# Designing an antibody against a FeoB-type G domain

The target is a FeoB-type G domain-containing protein from unclassified Candidatus Altiarchaeales.

Target sequence: MRCKMFKILLMGNPNVGKSVVFSRLTGANVVVSNYPGTTVDYTKGYMKIGGEEAEVIDVPGTFSLEPKDVAEEIALRMLKEEKPDVVIDVIDATKLERGLYLAFEIMERFNYPLIIDLNMWDMAVSKGIEIDLKKLREILGIPVIPTVAISGEGIKELTDMEKIKKVIMAKEKRPMHEHLGEILRRIDEEVVKNA

Starting antibody Fv, numbered sequentially along each chain: VH: EVQLVQSGAEVKKPGESLKISCKGSGYTFTNSYIGWVRQMPGKGLEWMGIINPVTSSTRYSPSFQGQVTISADKSISTAYLQWSSLKASDTAMYYCARYYPSDSSTDDEDYWGQGTLVTVSS VL: QSVLTQPPSVSGAPGQRVTISCTGSSSNMGDDNDVHWYQQLPGTAPKLLIYGNNKRPSGVPDRFSGSKSGTSASLAITGLQSEDEADYYCQSEDSRQNTAVFGGGTKLTVL

Computed backbone of the complex, before any changes:
């Protein structure tokens, strides 16, 4: 028997706090198993969005969609096979440009709605890194939510049904116009200050 | 060797309670939802609802909301369908099935229980 | 009754081609709704025949095929055989209610 369930892929580079974000989203409602046909563990969890249950898949951390190891191969395979309704890309706010490489590869290779979780926001502030979120959102054309996953700051905004619906609708309306190198240059010049 | 094994046929009177079971084996029970389907004698298939055995969260067809209770005990890999007060119109075959997302490409197999015939006669 | 409309019956001679239609609405058979097909032989549980509009599970002969266009789907059976005599159900979901829905079923008779 088959029926569509709302599905979220949680993606990001290694060591960006993605597992803490996952725990904040899903709580104790998790299952760990092997991805089909592999010995690689992955974690699946559940949460409520707009009163309905959604499935959240914790994708192994990767730096690119040109995989160098088994975990990165699984991340690419999950993007191909799971067909998510939304991808949440967790980025370390202190390493914004590095995190954006993966986000752009996802947008170029797959046409899934994307939200950026700009995590470790407290660390960016404490290091004097200023990020103009309004300009960043304008340049990227997608939602960017700052979070401090350890404290839970911003997690509620990350799963706001109105934001998720807006991202899903925007996928149909705004293709990427600029080359990645030009976008990263604009971000360095217009978005990030006092680094 | 994935199997869903349902409890045996039941003969009941109107007003009695009933709980039928669906036991999964050959897979990790918590990796999928379990759905229930009614088929009245000589009629088509009717979707009743689903349960997530991880969360115990349920979703019912509007026609069955408040009429039955779907539950699960993940410690024994078993889902249940329950009536507090049976009616003659509850006479039907009841199937459980593993529930897959419609756009999943990771598993093309679908597994159904053998069915449980419930007869409610005055 | 059923939110997905199927003909009550269809028939064909051995070796012929038959089609079974399934018609719904934009909320249950729109562009984002996949259609699945089930075969039910007499006295048995339903069996998945087609999923994701047009994909065949392992072990289903290639003479079974599915298609979807607009709010309508079709199951085609070529090279009709006597063992194809069964009930056939389409299934989708309703996006407004987040429920699964079945068609009313089609009895296939092999002449």

All structures and binding changes described here are computed predictions, not measurements.

## The CDR-H2 loop

Heavy-chain Val54 rests against target Asn29, Val31 and Tyr46. Could V54L weaken the interaction with the target?

Result: Unlikely; it is predicted to strengthen it. Leu54 keeps target Asn29 and Tyr46 and trades Val31 for Val30, while heavy-chain Ser57 meets target Glu53. The longer hydrophobic side chain probably fits this surface better. This mutant becomes the parent sequence, on which further mutations are built.

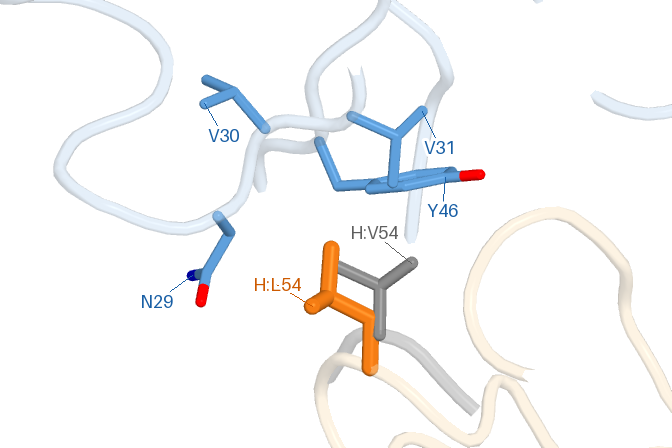
Heavy-chain V54L beside target Asn29, Val30, Val31 and Tyr46, with the old side chain gray, the new one orange and target residues blue. Dashes in these pictures mark polar contacts in a single prediction; the text follows the consensus of the predictions, so the two can differ.

## The CDR3 loops and their neighbours

Heavy-chain Asp103 forms a salt bridge with target Lys7 and touches Lys83, while light-chain Asn98 only grazes target Cys3. Is the binder improved by heavy-chain D103Y with light-chain N98F?

Result: It appears so in the prediction, and both mutations join the parent sequence. Tyr103 loses the salt bridge and merely brushes target Arg2 and Glu81, but Phe98 lies against target Lys4, Met5 and Phe6. This aromatic packing is a plausible source of the gain, although the paired change cannot establish that.

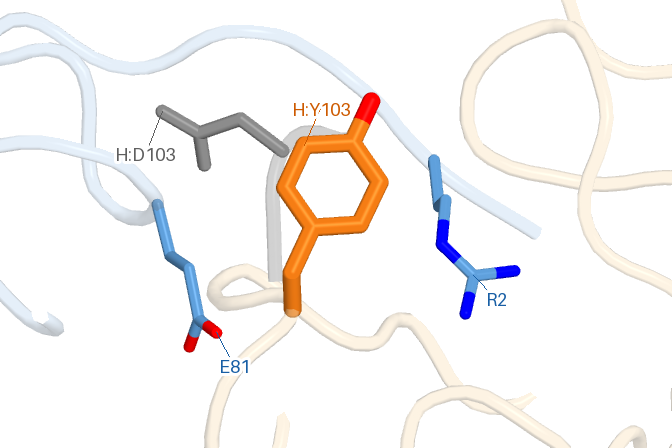
Heavy-chain D103Y near target Arg2 and Glu81, with the old binder laid onto the new pose.

Heavy-chain Tyr99 contacts target Met1, Arg2, Cys3 and Met5 and hydrogen-bonds to the Cys3 backbone. Light-chain His36 touches target Arg2, and light-chain Thr99 skims target Cys3. Does heavy-chain Y99L with light-chain H36E and T99A give the target a stronger partner?

Result: Yes, a stronger partner is predicted, and all three mutations are carried forward. Leu99 retains target Met1 and Cys3. Glu36 stays against target Arg2 and hydrogen-bonds to the Met1 backbone, as light-chain Tyr38 now does too. Ala99 makes a backbone-to-backbone hydrogen bond with target Lys4. Smaller side chains may let the target's N-terminal segment settle in, with glutamate suiting its positive charge.

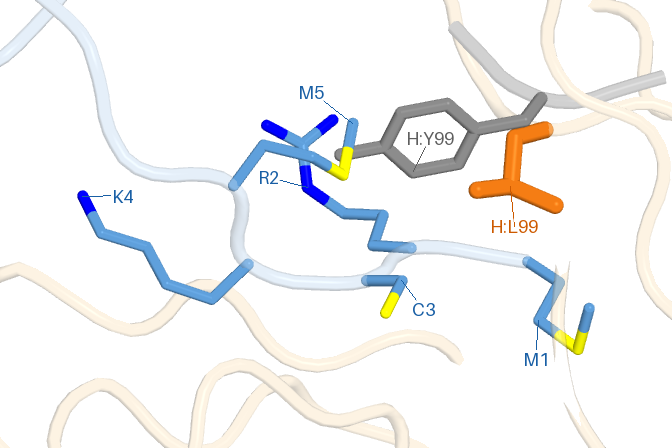
Heavy-chain Y99L with target Met1, Arg2, Cys3, Lys4 and Met5.

Heavy-chain Thr55 touches target Asn29 and Tyr46 and hydrogen-bonds to Glu53, while light-chain Glu36 holds the target's Met1 backbone. What do heavy-chain T55V and light-chain E36L do to complex formation?

Result: Complex formation is predicted to be disfavoured, so the parent sequence stays. Val55 keeps only target Asn29, and Leu36 only target Arg2. Each mutation replaces a hydrogen-bonding group with hydrocarbon, which probably costs more than new bonds elsewhere repay.

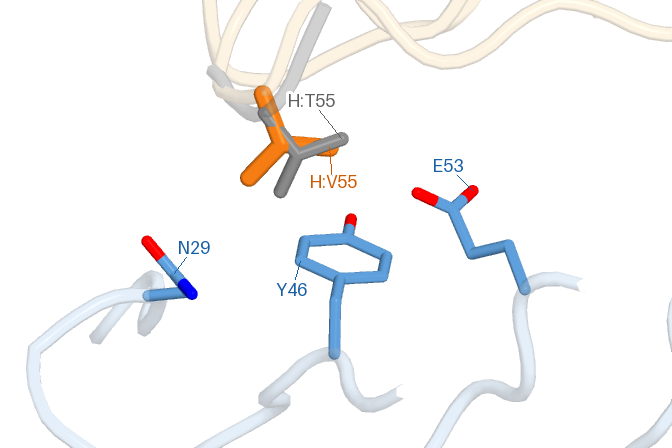
Heavy-chain T55V with target Asn29, Tyr46 and Glu53.

## Around the target's N-terminus

In CDR-L3, light-chain Glu93 forms a salt bridge with target Arg2 and contacts Cys3 and Lys4, while light-chain Asp94 scarcely reaches that lysine. Could E93Y with D94R weaken the interaction?

Result: Yes, it is predicted to weaken it greatly, and the mutant is dropped. Tyr93 touches the same residues without the salt bridge, and Arg94 remains marginal. Light-chain Glu36 pairs with target Arg2 instead but releases the Met1 backbone. Removing acids and adding a base likely suits this positive segment poorly.

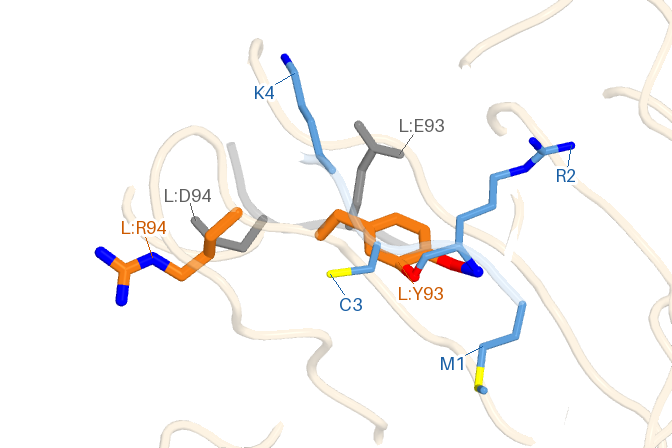
Light-chain E93Y and D94R with target Met1, Arg2, Cys3 and Lys4.

Heavy-chain Tyr103 now lightly brushes target Tyr35, Pro36 and Glu82, and light-chain Ala100 sits against target Cys3. Is the binder improved by heavy-chain Y103I with light-chain A100W?

Result: It appears not; predicted binding worsens sharply, and neither is kept. Ile103 makes little contact. Trp100 touches target Cys3 and hydrogen-bonds to the Arg2 backbone, but heavy-chain Val37 loses target Met1, and heavy-chain Trp47 and Ile50 lose target Cys3. The bulky ring may push the segment away from the heavy chain.

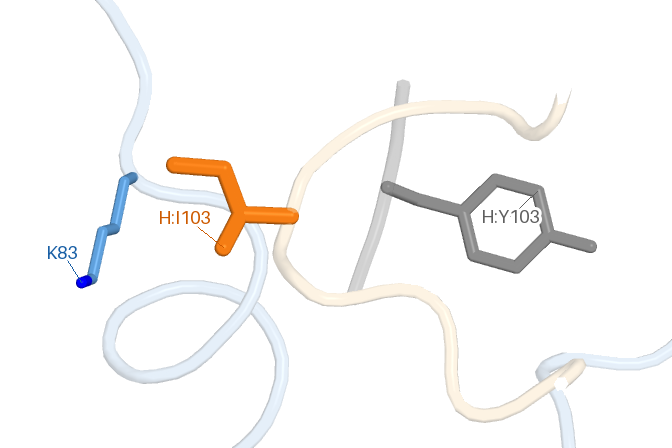
Heavy-chain Y103I near target Lys83, with the old binder laid onto the new pose.

Heavy-chain Leu99 contacts target Met1 and Cys3, heavy-chain Ser104 touches target Tyr35, and light-chain Ala99 bonds to the target's Lys4 backbone. Do heavy-chain L99F and S104H with light-chain A99I make a stronger partner than the parent sequence?

Result: No, a much weaker one is predicted, and it is set aside. Phe99 adds contact with target Arg2, but His104 and Ile99 have no lasting hold on the target. Added bulk and the lost backbone bond are plausible causes, though their shares are unknown.

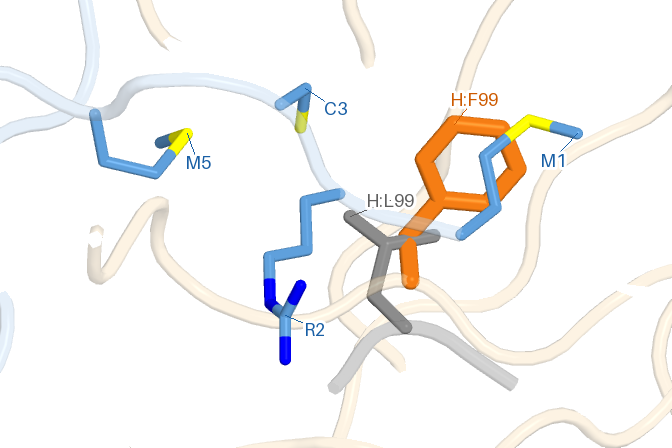
Heavy-chain L99F with target Met1, Arg2, Cys3 and Met5.

Light-chain Glu93 is the parent's salt-bridge partner for target Arg2. What does E93Y alone do to complex formation?

Result: Complex formation is predicted to be strongly disfavoured, so Glu93 stays. Tyr93 contacts target Cys3 and Lys4 and hydrogen-bonds to the Lys4 backbone, while light-chain Glu36 again swaps its bond to target Met1 for a salt bridge with Arg2. The mutation is damaging without D94R, suggesting that negative charge matters at this particular position.

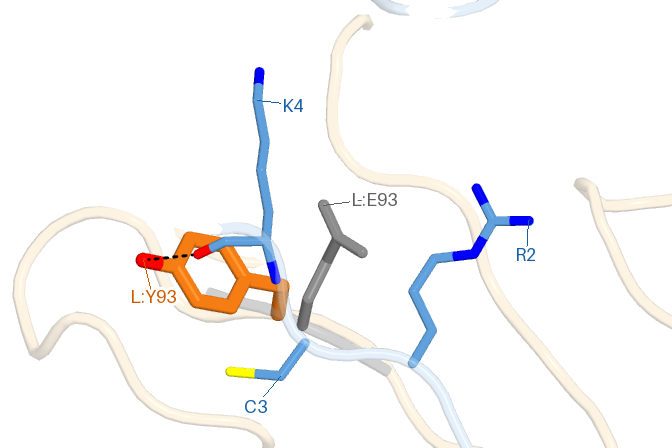
Light-chain E93Y with target Arg2, Cys3 and Lys4.

Heavy-chain Leu54 lies against target Asn29 and Tyr46, and heavy-chain Leu99 against target Met1 and Cys3. Could L54A with L99Y weaken the interaction?

Result: Yes, a large weakening is predicted, and both leucines remain. Ala54 hardly reaches target Tyr46. Tyr99 adds target Arg2, but light-chain Glu36 loses its bond to target Met1. Lost packing at 54 and crowding at 99 could both contribute, in keeping with the earlier mutants at these positions.

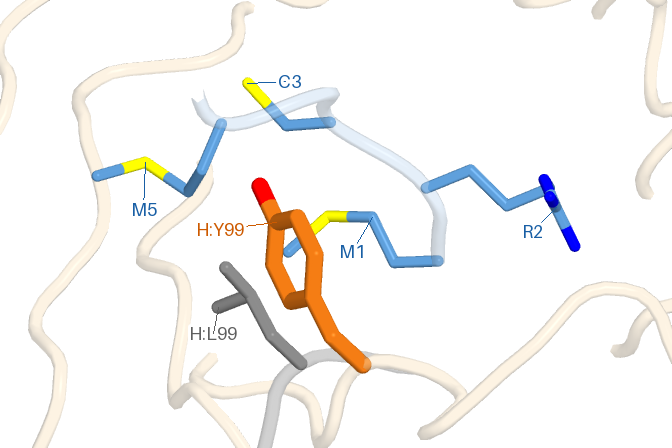
Heavy-chain L99Y with target Met1, Arg2, Cys3 and Met5.

## The heavy chain and the target's strands

Heavy-chain Arg59, in CDR-H2, forms a salt bridge with target Glu52 and hydrogen-bonds to the Lys4 backbone. Is the binder improved by R59L?

Result: It appears not; modelled binding becomes far worse, and Arg59 is retained. Leu59 finds target Met5 but can make neither polar interaction. Arginine probably matters because it ties an acidic strand residue and the N-terminal segment to the antibody at once.

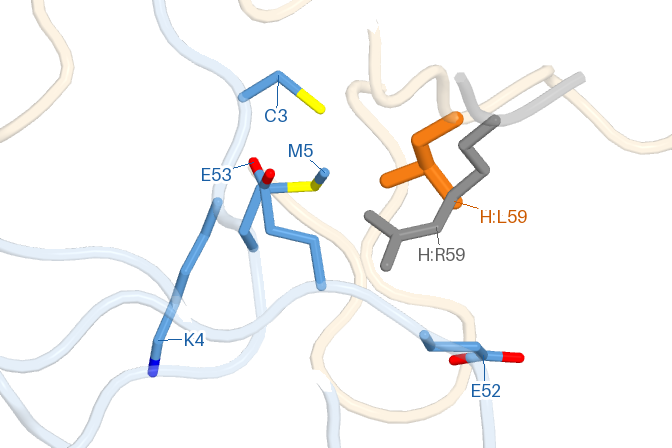
Heavy-chain R59L with target Cys3, Lys4, Met5, Glu52 and Glu53.

Heavy-chain Asn52 rests against target Tyr46 and hydrogen-bonds to Glu53. Heavy-chain Ser102 only skirts target Lys7, Tyr42, Lys44 and Glu82. Do N52E and S102T give the target a stronger partner?

Result: No, a far weaker one is predicted, and it is discarded. No reliable binding arrangement emerges, so new contacts cannot explain the loss. Repulsion between heavy-chain Glu52 and target Glu53 is a reasonable guess.

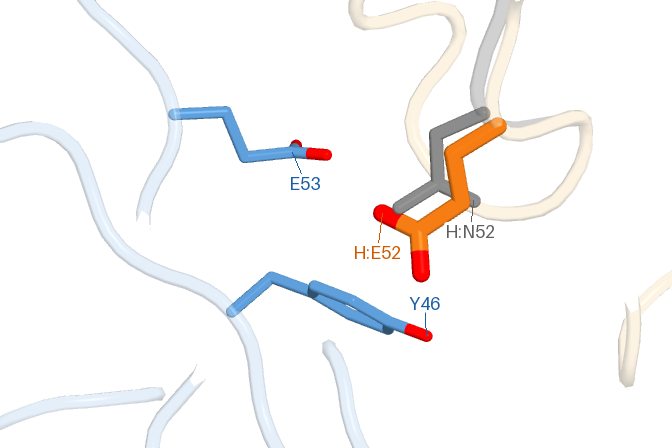
Heavy-chain N52E near target Tyr46 and Glu53, with the mutant laid onto the parent's pose.

Heavy-chain Ser102, in CDR-H3, has only those glancing contacts. What does S102G do to complex formation?

Result: It is predicted to leave complex formation about the same, and the parent sequence is unchanged. Gly102 makes no persistent target contact, so the serine side chain seems to contribute little.

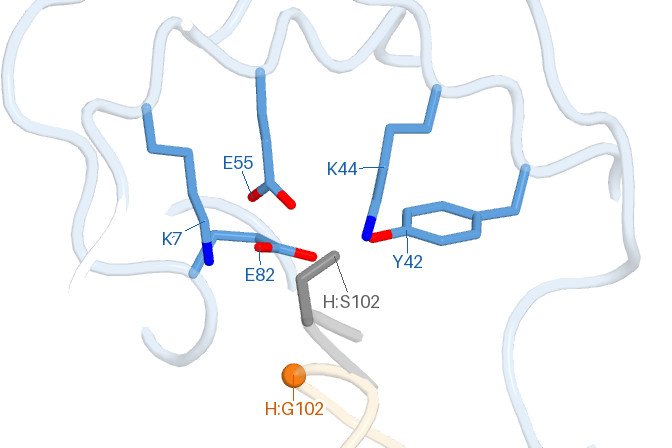
Heavy-chain S102G with target Lys7, Tyr42, Lys44, Glu55 and Glu82.

## CDR-L3 and the heavy-chain loops

Light-chain Phe98 covers target Lys4, Met5 and Phe6. Could F98T weaken the interaction?

Result: Yes, it is expected to weaken it, so Phe98 stays. Thr98 only grazes target Cys3 and Lys4, and light-chain Glu36 and Gln91 lose contacts with target Met1. Threonine is probably too small to replace the ring.

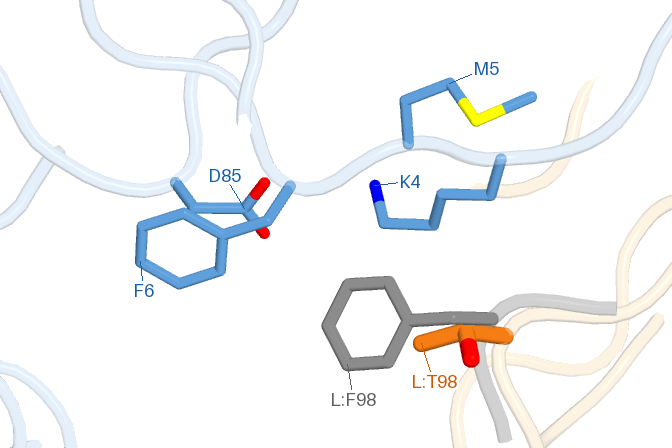
Light-chain F98T with target Lys4, Met5, Phe6 and Asp85.

Heavy-chain Asn52 sits by target Tyr46, hydrogen-bonded to the acidic Glu53. Is the binder improved by N52R?

Result: It appears not; predicted binding worsens greatly, and the mutation is rejected. The modelled complex is too uncertain to read contacts from. Although arginine complements the nearby charge, it may be too long for a site that fits asparagine.

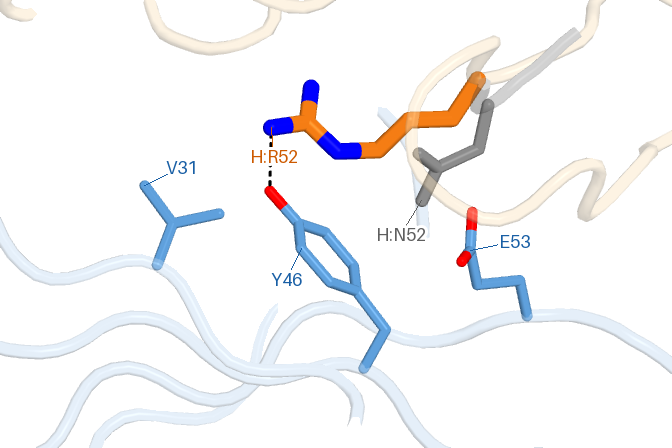
Heavy-chain N52R with target Val31, Tyr46 and Glu53.

Light-chain Phe98 presents its ring to target Lys4, Met5 and Phe6. Does F98Y make a stronger partner than the parent sequence?

Result: No, a roughly equivalent one is predicted, and the parent stands. Tyr98 preserves those contacts and adds a hydrogen bond to target Asp85 without clear benefit. Together with the asparagine and threonine versions, this suggests that the ring is what counts.

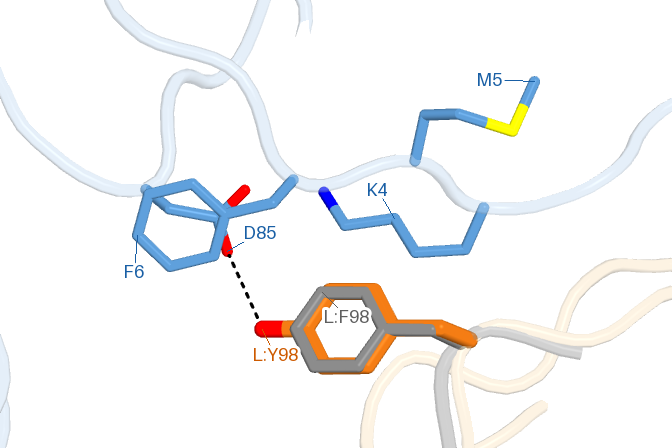
Light-chain F98Y with target Lys4, Met5, Phe6 and Asp85.

Heavy-chain Asn52 engages target Tyr46 and Glu53, heavy-chain Arg98 just reaches target Met1, and light-chain Ala100 touches target Cys3. What do heavy-chain N52S and R98W with light-chain A100Y do to complex formation?

Result: Complex formation is predicted to be heavily disfavoured, and none is adopted. There is no dependable structure to show why. Losing Asn52 and enlarging Ala100 both echo earlier setbacks, but no single mutation can be blamed.

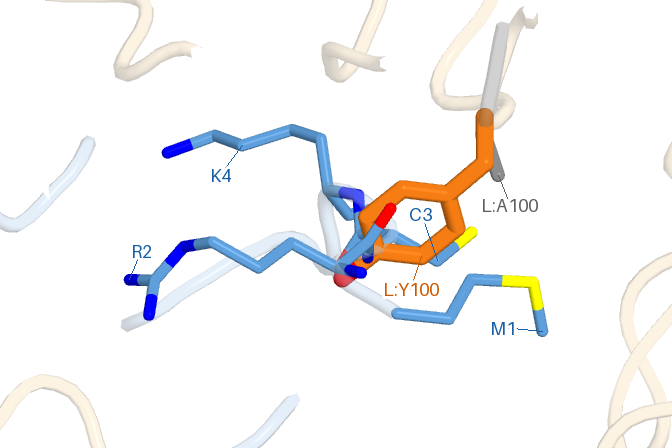
Light-chain A100Y near target Met1, Arg2, Cys3 and Lys4, with the mutant laid onto the parent's pose.

## The whole interface

The best design carries heavy-chain V54L, Y99L and D103Y with light-chain H36E, N98F and T99A. It is predicted to bind far better than the starting antibody, through a confidently modelled interface.

Final sequence: VH: EVQLVQSGAEVKKPGESLKISCKGSGYTFTNSYIGWVRQMPGKGLEWMGIINPLTSSTRYSPSFQGQVTISADKSISTAYLQWSSLKASDTAMYYCARLYPSYSSTDDEDYWGQGTLVTVSS VL: QSVLTQPPSVSGAPGQRVTISCTGSSSNMGDDNDVEWYQQLPGTAPKLLIYGNNKRPSGVPDRFSGSKSGTSASLAITGLQSEDEADYYCQSEDSRQFAAVFGGGTKLTVL

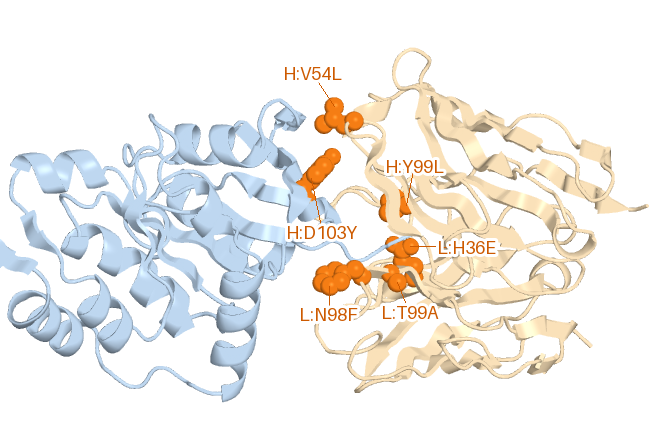
The final complex, with the target pale blue, the binder pale orange and side chains that differ from the start as orange spheres.

The predictions favour a binder that cradles target Met1 through Phe6 between its chains. On the light chain, that means glutamates at 36 and 93 for the target's Met1 backbone and Arg2, an aromatic ring at 98, and probably small residues at 99 and 100. Leucine appears preferable to an aromatic at heavy-chain 99, though that position never changes alone.

Along the target's strands, the predictions favour heavy-chain Leu54 against target Asn29 and Tyr46, heavy-chain Asn52 and probably Thr55 as hydrogen-bond partners for target Glu53, and heavy-chain Arg59 opposite target Glu52. Heavy-chain 102 tolerates losing its side chain.

The changes to avoid are replacing heavy-chain Asn52, adding bulk around target Cys3, and trading the salt bridges to target Arg2 or Glu52 for uncharged packing.